# Reading a Nanobody Interface, Side Chain by Side Chain

Let's begin with a lysine. It sits in a loop of our target, an outer membrane lipoprotein from Hyphomicrobiales, and our starting nanobody meets it with both backbone and side chain.

Here is the target, possibly one domain of the protein: MASSPFDGQWIGTDGVAVSTLRNGTFESRSVQTGEQLTSGTYGVRDQSTIDLDFYSIKSQKRTTAACLLVSRNQMNCTLASGTRFVLNRRQA

And here is the starting binder: EVQLVESGGGLVQAGGFLRLSCELRGSTFSTAVMAWFRQAPGKEREFVAGMALNPFYAEFVKGRFTISRDNAKSTVYLQMSSLKPEDTAIYFCARLDGGFNLDDEDEYDYWGRGTQVTVSS

Here is the predicted structure of the unmutated complex.
Amino acid sequence: MASSPFDGQWIGTDGVAVSTLRNGTFESRSVQTGEQLTSGTYGVRDQSTIDLDFYSIKSQKRTTAACLLVSRNQMNCTLASGTRFVLNRRQA
Amino acid sequence: EVQLVESGGGLVQAGGFLRLSCELRGSTFSTAVMAWFRQAPGKEREFVAGMALNPFYAEFVKGRFTISRDNAKSTVYLQMSSLKPEDTAIYFCARLDGGFNLDDEDEYDYWGRGTQVTVSS
């Protein structure tokens, strides 16, 4: 099974969380503690765009985001709230 | 216990400048996500800007406000410029010790009492 260009571990430029995208699943964990922060899924919209659909374990709120793969190692994302964040691919 | 102390609010003319400060007392500063929220009369509290490893901003204030951090003083600053009457609000400092939705007030664990900013025309 060929890996998606979206799959992998991603860290926000804010440094708070590591997100794992794998076979349609999305999960984020705290960089500092390893505690799970979110649970959800991603769907592929097109060759460079995915939609995240997840909930925060802390607040129990569900939200969405759209992420655009702007290079092999960077996605630019926007939450449904309008807040933007950037994900960089974590080095192995 | 953990305490957040805001200062720097006041009355300023439209187009003016203010710098807000939030000092963290009673806990480790360097690992926390710190943020500013604001609440205008009759409105819901809304995210303004935050600082983790790097700053992040609500869309409506990007370009006018700059958040910064001084680890030696355990303080975050919000430098506000080009102020408008619609920026009038109580500005609250908040701290988050783990959460993904950094613009969501329900993710934040500790709150200051707020500092009033009033922008006159």
């Amino acid at each position: 099974m060929a890996s998606s260009p979206f799959d992998g571990q991603w860290i926000g430029t804010d440094g708070v969380a590591v997100s794992t995208l794998r076979n349609g699943t999305f999960e984020s964990r705290s960089v500092q503690t390893g505690e799970q922060l979110t649970s959800g899924t991603y769907g592929v919209r097109d060759q460079s765009t995915i939609d995240l659909d997840f909930y925060s374990i802390k607040s129990q709120k569900r939200t969405t985001a759209a992420c655009l793969l702007v290079s092999r190692n960077q996605m630019n994302c926007t939450l449904a709230s309008g807040t933007r964040f950037v994900l960089n691919r974590r080095q192995a | 216990e953990v305490q957040l102390v805001e200062s720097g609010g006041g009355l300023v003319q439209a187009g003016g400048f203010l710098r807000l400060s939030c000092e963290l007392r009673g806990s480790t500063f360097s690992t926390a996500v710190m943020a500013w929220f604001r609440q205008a009369p009759g409105k819901e509290r809304e995210f303004v800007a935050g600082m983790a490893l790097n700053p992040f901003y609500a869309e409506f204030v990007k370009g006018r406000f700059t958040i910064s951090r001084d680890n030696a003083k355990s303080t975050v600053y919000l430098q506000m410029s080009s102020l408008k009457p619609e920026d009038t609000a109580i500005y609250f400092c908040a701290r988050l010790d783990g959460g993904f939705n950094l613009d969501d007030e329900d993710e934040y664990d500790y709150w200051g009492r707020g500092t009033q900013v009033t922008v006159s025309s």

Every structure and verdict here comes from computation, with no affinity measured. Numbering is sequential along each chain, without an antibody scheme.

That lysine is the target's Lys58, contacted by the binder's CDR3, which also lies across the target's strands. CDR2 meets the target loop around Asp14. Each step makes replacements in the best design so far, which we keep unless predicted binding improves.

## 1. Leu102 to Ile

The binder's Leu102, in CDR3, rests against the target's Asp14. Modeling suggests that with isoleucine here, the binder loses affinity. Ile102 merely grazes the target's Thr83, perhaps because branching nearer the backbone spoils the fit.

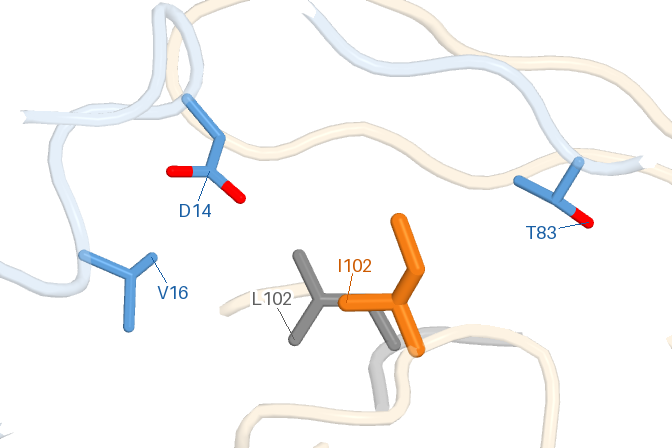
Leu102 to Ile near target Asp14, Val16 and Thr83, with the old side chain gray, the new one orange and target residues blue. Only one of the repeated predictions is pictured each time, with dashes for its possible hydrogen bonds; the text goes by what most predictions agree on, which may be fewer bonds.

## 2. Leu96 to Glu

Leu96, at the base of CDR3, only brushes the target's Lys58. Glutamate here yields a looser predicted binder. It forms no salt bridge, while the binder's Gly98 loses its bond to Lys58 and Phe100 slips from target Phe26 and Phe85 toward Leu37. The charge may unsettle the loop.

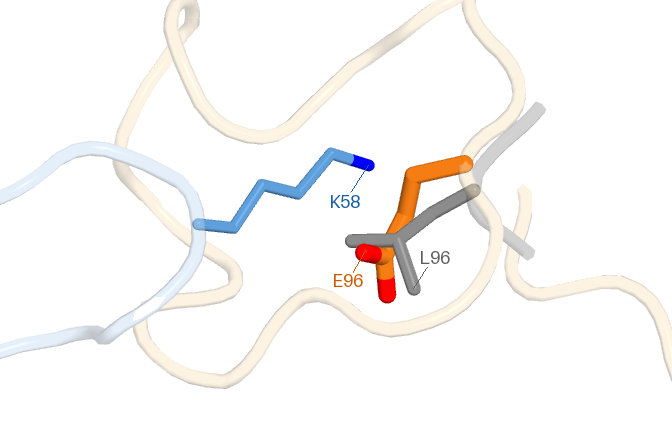
Leu96 to Glu beside target Lys58.

## 3. Gly98 to Ser

Gly98, in CDR3, hydrogen-bonds to the target's Lys58 through its backbone. If we give it a serine side chain, the binder is expected to bind more strongly. Ser98 keeps that bond and adds one to target Glu35, a plausible source of the gain. We carry it forward.

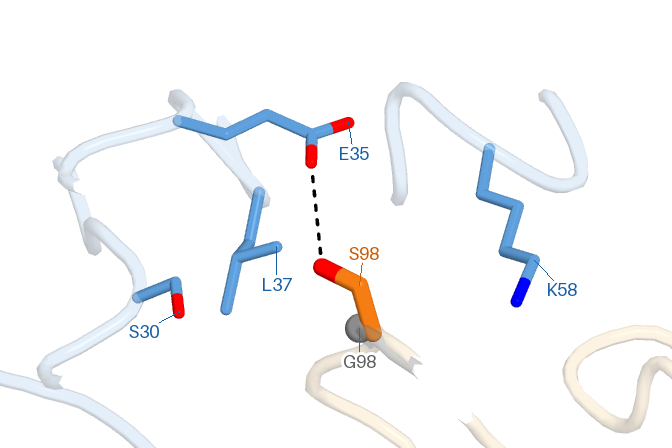
Gly98 to Ser among target Ser30, Glu35, Leu37 and Lys58.

## 4. Leu53 to Tyr, Glu59 to Lys

In CDR2, Leu53 lies against target Asp14 and Gly15, bonding backbone to backbone with Asp14, while Glu59 forms a salt bridge with target Arg84. It would seem that this pair leaves predicted affinity lower. Tyr53 still touches Asp14 but loses the bond, and Lys59 finds no lasting partner. Either loss could matter.

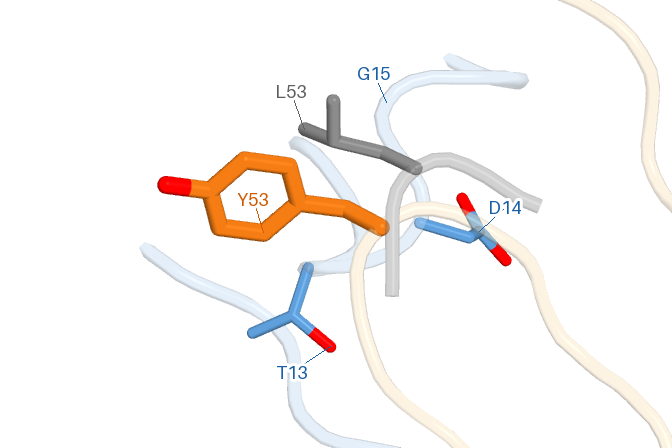
Leu53 to Tyr beside target Thr13, Asp14 and Gly15.

## 5. Ser98 to Gln, Glu107 to Asp

Ser98 bonds to target Glu35, and Glu107, also in CDR3, to target Ser56 and Ser59; both backbones engage Lys58. Bearing these replacements, the binder is predicted to bind far less strongly. No reliable pose emerges. Glutamine may be too long, or aspartate too short, but we cannot separate them.

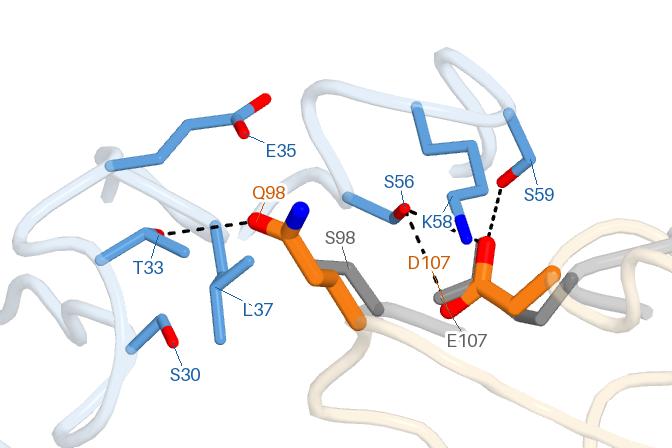
Ser98 to Gln and Glu107 to Asp near target Glu35, Ser56, Lys58 and Ser59.

## 6. Gly99 to Tyr, Asp104 to Leu

In CDR3, Gly99 skims target Val16 and Leu37, and Asp104 forms a salt bridge with target Lys61. Modeling suggests a large loss of affinity upon replacing both. The binder cannot be placed with confidence. The ring may lack room, and leucine cannot pair with a charge.

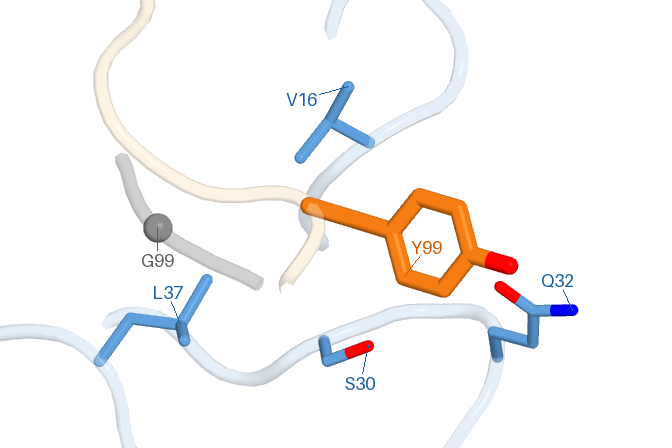
Gly99 to Tyr, laid onto the earlier pose, near target Val16, Ser30, Gln32 and Leu37.

## 7. Asn54 to Tyr, Ser98 to Asp

Asn54, in CDR2, hydrogen-bonds to the backbone of target Thr13, while Ser98 engages target Glu35 and Lys58. These replacements yield a looser predicted binder. Tyr54 only leans on Thr13, and Asp98 keeps Lys58 but trades Glu35 for target Ser30. The lost Thr13 bond or repulsion from Glu35 could be responsible.

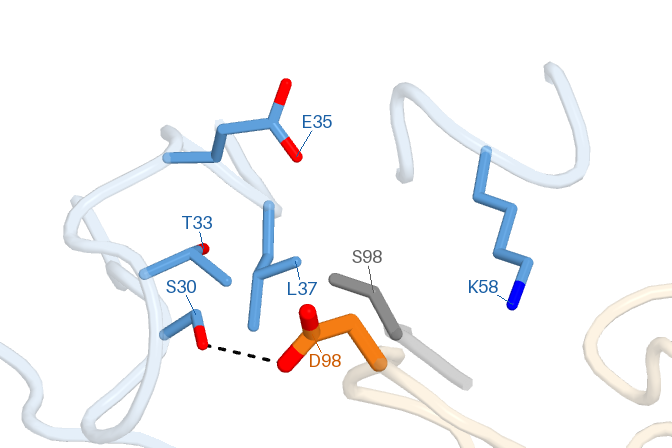
Ser98 to Asp among target Ser30, Glu35 and Lys58.

## 8. Leu53 to Arg

We return to Leu53, lying against target Asp14 and Gly15. With arginine there, the binder is expected to bind more strongly. Arg53 keeps the backbone bond to Asp14 and packs against it and Thr13, although the binder's Asn54 loses its Thr13 bond. Positive charge near Asp14 may help, even with no salt bridge appearing. Arg53 stays.

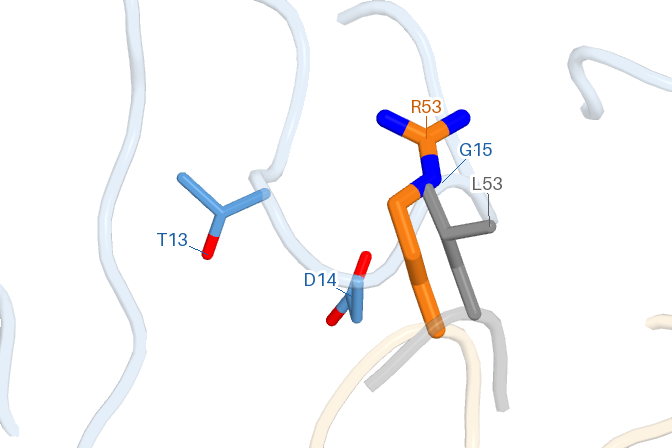
Leu53 to Arg beside target Thr13, Asp14 and Gly15.

## 9. Leu96 to Ala, Asp103 to Gln

Leu96 grazes target Lys58, and Asp103, in CDR3, hydrogen-bonds to target Ser81 and Thr83. It would seem that these replacements leave predicted affinity higher. Ala96 still only grazes Lys58, and Gln103 rests on Thr83 without either bond. Elsewhere, the binder's Thr31 meets target Gln32 and Asn54 regains Thr13, while some packing on target Asp14 and Ala17 disappears. The binder may be settling differently. We keep both, crediting neither alone.

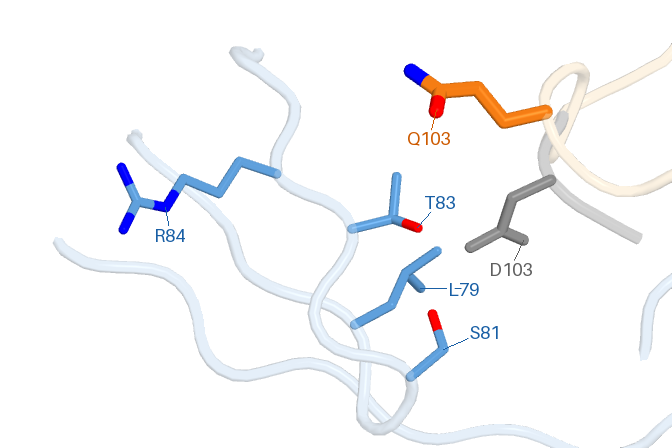
Asp103 to Gln near target Leu79, Ser81, Thr83 and Arg84.

## 10. Leu102 to Gly

Leu102 now sits against the target's Val16. Bearing glycine instead, the binder is predicted to bind far less strongly. No trustworthy pose remains. Recalling isoleucine, we can infer that both leucine's bulk and its shape matter.

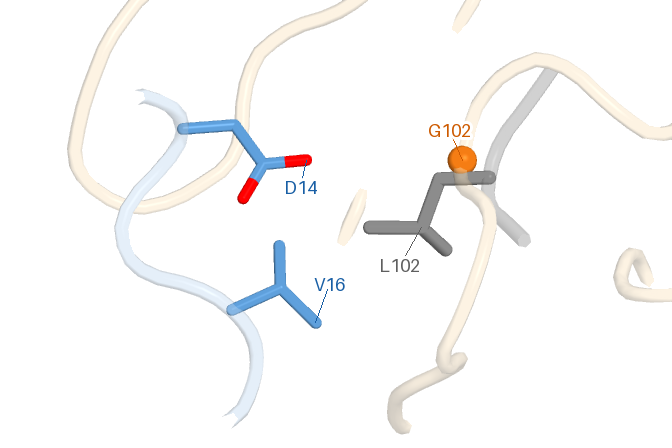
Leu102 to Gly beside target Asp14 and Val16.

## 11. Ser98 to Gly

Ser98 now hydrogen-bonds to target Ser30, as well as Lys58. Modeling suggests that on returning to glycine, the binder loses affinity. Both bonds vanish, leaving faint contact with target Val16, Leu37 and Lys58. Serine probably steadies the backbone besides supplying a hydroxyl.

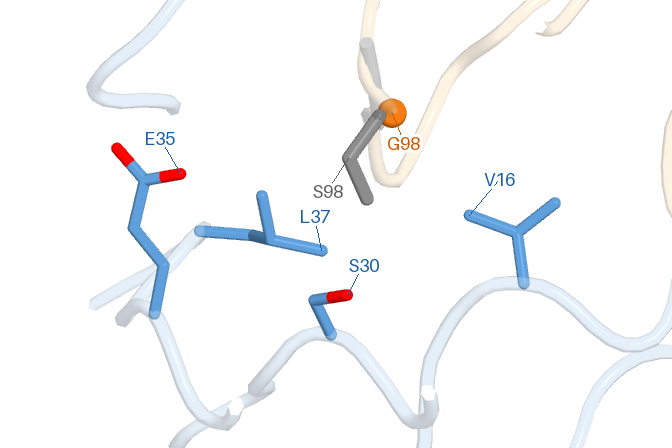
Ser98 to Gly among target Val16, Ser30, Glu35 and Leu37.

## 12. Ser98 to Arg

We start again from Ser98, bonded to target Ser30 and Lys58. Arginine yields a much looser predicted binder. Yet it keeps the Lys58 bond, packs against target Leu37 and forms a salt bridge with Glu35. The Ser30 bond goes, as does the binder's Asp106 contact with target Ser59. Those losses hardly explain so large a drop; perhaps the position needs something small.

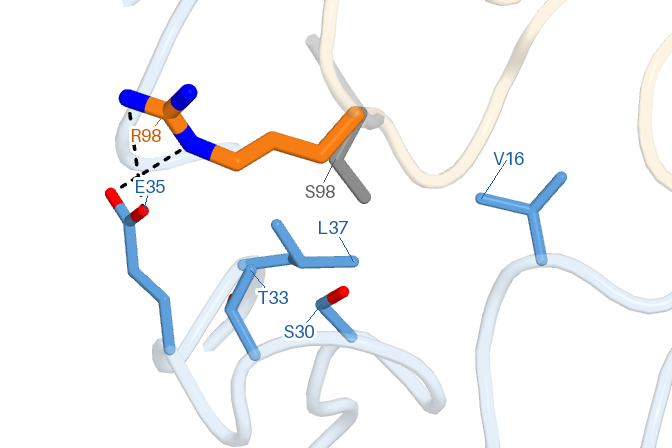
Ser98 to Arg among target Ser30, Glu35 and Leu37.

## 13. Phe56 to Thr

The binder's Phe56, in CDR2, lies against target Asp14. If we substitute threonine, the binder is expected to bind less strongly. Thr56 scarcely reaches Asp14, and new contact between binder Asn101 and target Leu79 apparently cannot make up for the ring's broad surface.

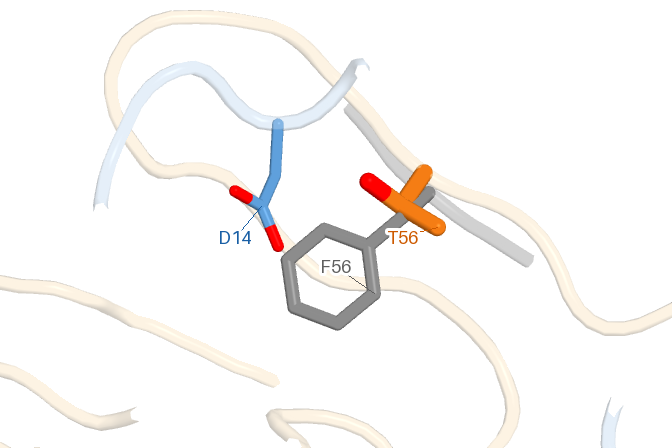
Phe56 to Thr beside target Asp14.

## 14. Thr31 to Asn, Phe100 to Ser

Thr31, in CDR1, touches target Gln32 and bonds to it through the backbone. Phe100, in CDR3, nestles among the target's Phe26, Ser28, Thr38, Phe54 and Phe85. It would seem that the pair leaves predicted affinity far lower. Asn31 and Ser100 make only glancing contacts. Emptying an aromatic pocket is the likelier cause, though we have not isolated it.

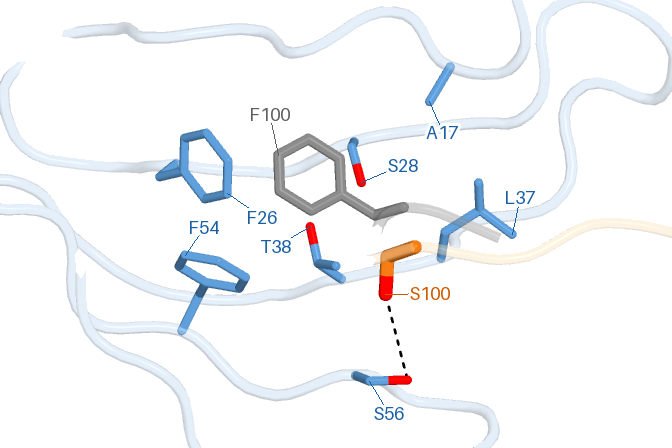
Phe100 to Ser among target Phe26, Ser28, Thr38 and Phe54.

## 15. Ala96 to Ile

Ala96 makes only slight contact with target Lys58. Bearing isoleucine, the binder binds with about unchanged predicted strength. Ile96 presses against Lys58 and the binder's Asp97 gains a salt bridge to it, while nearing the like-charged target Glu35. But binder Ser98, Glu107 and Asp109 lose their bonds to Lys58. Gains and losses seem to cancel, and Ala96 stays.

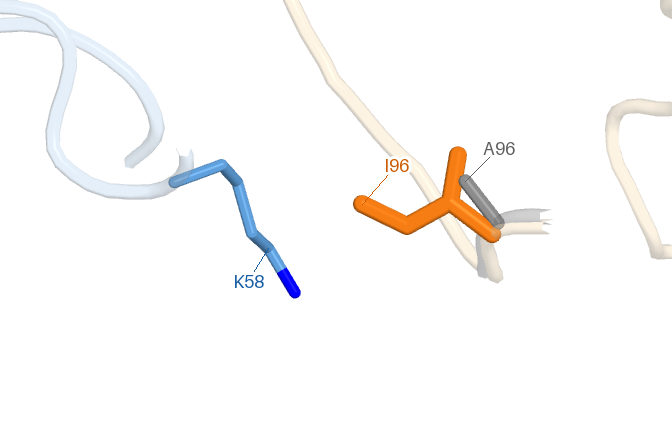
Ala96 to Ile beside target Lys58.

## 16. Glu107 to Lys

Glu107 hydrogen-bonds to target Ser56, Ser59 and Lys58. Modeling suggests that with lysine here, the binder loses much of its affinity. No dependable pose is found. Lysine's side chain cannot accept hydrogen bonds from the serines, and Lys58 probably repels it.

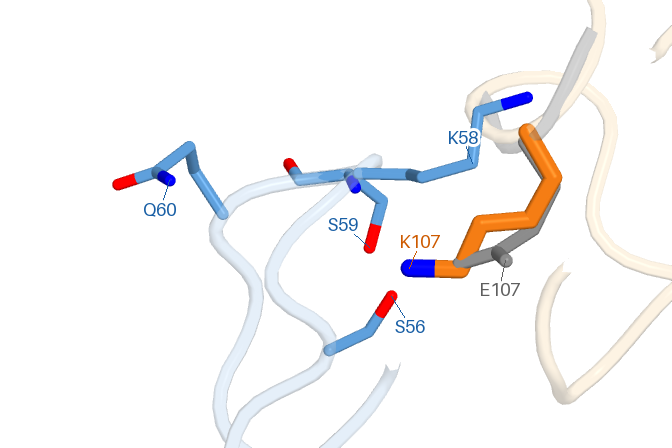
Glu107 to Lys, laid onto the earlier pose, near target Ser56, Lys58 and Ser59.

## 17. Ser98 to Ala, Glu107 to Thr

Both residues hold target Lys58 through their backbones, with Ser98 also bonding to target Ser30, and Glu107 to Ser56 and Ser59. Together the replacements yield a far looser predicted binder. Its placement becomes uncertain. Alanine lacks the hydroxyl and threonine lacks glutamate's reach and charge, so either could contribute.

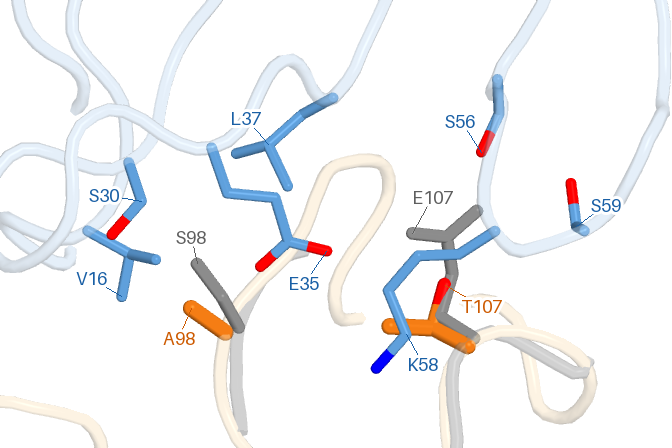
Ser98 to Ala and Glu107 to Thr, laid onto the earlier pose, near target Ser30, Ser56, Lys58 and Ser59.

## 18. Gln103 to Phe

Gln103 rests on the target's Thr83. If we put phenylalanine there, the binder is expected to bind about as strongly. The ring makes the same contact, suggesting a tolerant position. We keep Gln103.

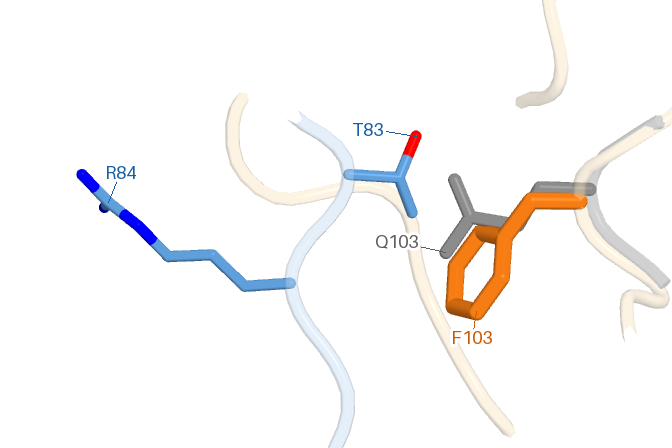
Gln103 to Phe beside target Thr83 and Arg84.

## 19. Asn54 to Phe, Asn101 to Gly

The binder's Asn54 bonds to the backbones of target Thr13 and Asp14, while Asn101, in CDR3, brushes target Leu79. It would seem that these replacements leave predicted affinity lower. The new ring keeps the Asp14 bond and touches Gly15 but loses Thr13, and Gly101 has no stable contact. The missing bond or a floppier CDR3 could explain it.

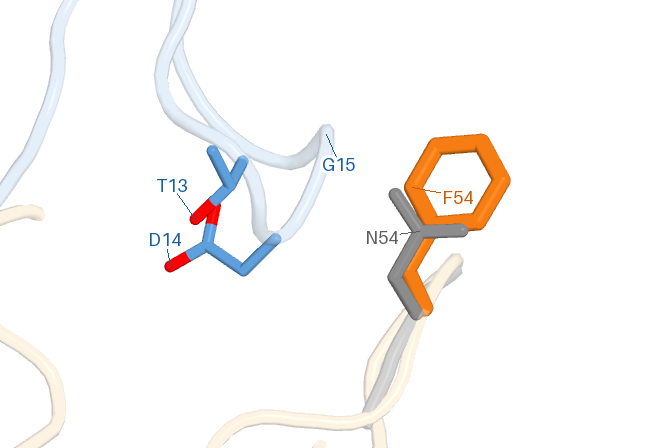
Asn54 to Phe beside target Thr13, Asp14 and Gly15.

## What this target wants

The best design comes from step 9, carrying Leu53 to Arg, Leu96 to Ala, Gly98 to Ser and Asp103 to Gln. It is predicted to bind far better than the start, with a confidently modeled interface.

Its sequence is: EVQLVESGGGLVQAGGFLRLSCELRGSTFSTAVMAWFRQAPGKEREFVAGMARNPFYAEFVKGRFTISRDNAKSTVYLQMSSLKPEDTAIYFCARADSGFNLQDEDEYDYWGRGTQVTVSS

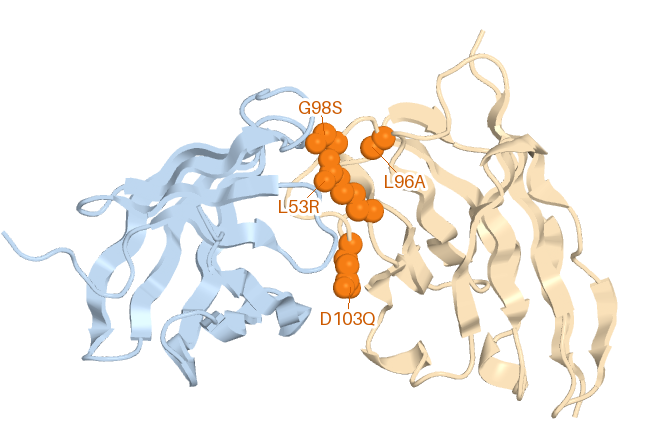
The whole final complex, with the target pale blue, the binder pale orange and side chains that differ from the start as orange spheres.

In CDR3, the predictions favor an aromatic ring at 100 among the target's phenylalanines, leucine at 102 against target Val16, and a small hydroxyl at 98 for target Ser30. They favor acids facing the target's lysines: Asp104 and Asp106 for Lys61, Asp109 for Lys58, and Glu107 reaching Ser56 and Ser59. In CDR2, they favor Arg53, a hydrogen-bonding Asn54 and an aromatic Phe56 around the target's Thr13 to Gly15 loop.

Binder positions 96 and 103 allow some variety, although glutamate at 96 is disfavored. The predictions caution against bulk at 98, shrinking 56 or 102, and reversing the charge at 107. From paired replacements, they also hint that we should avoid rings at 54 and 99 and a small side chain at 100.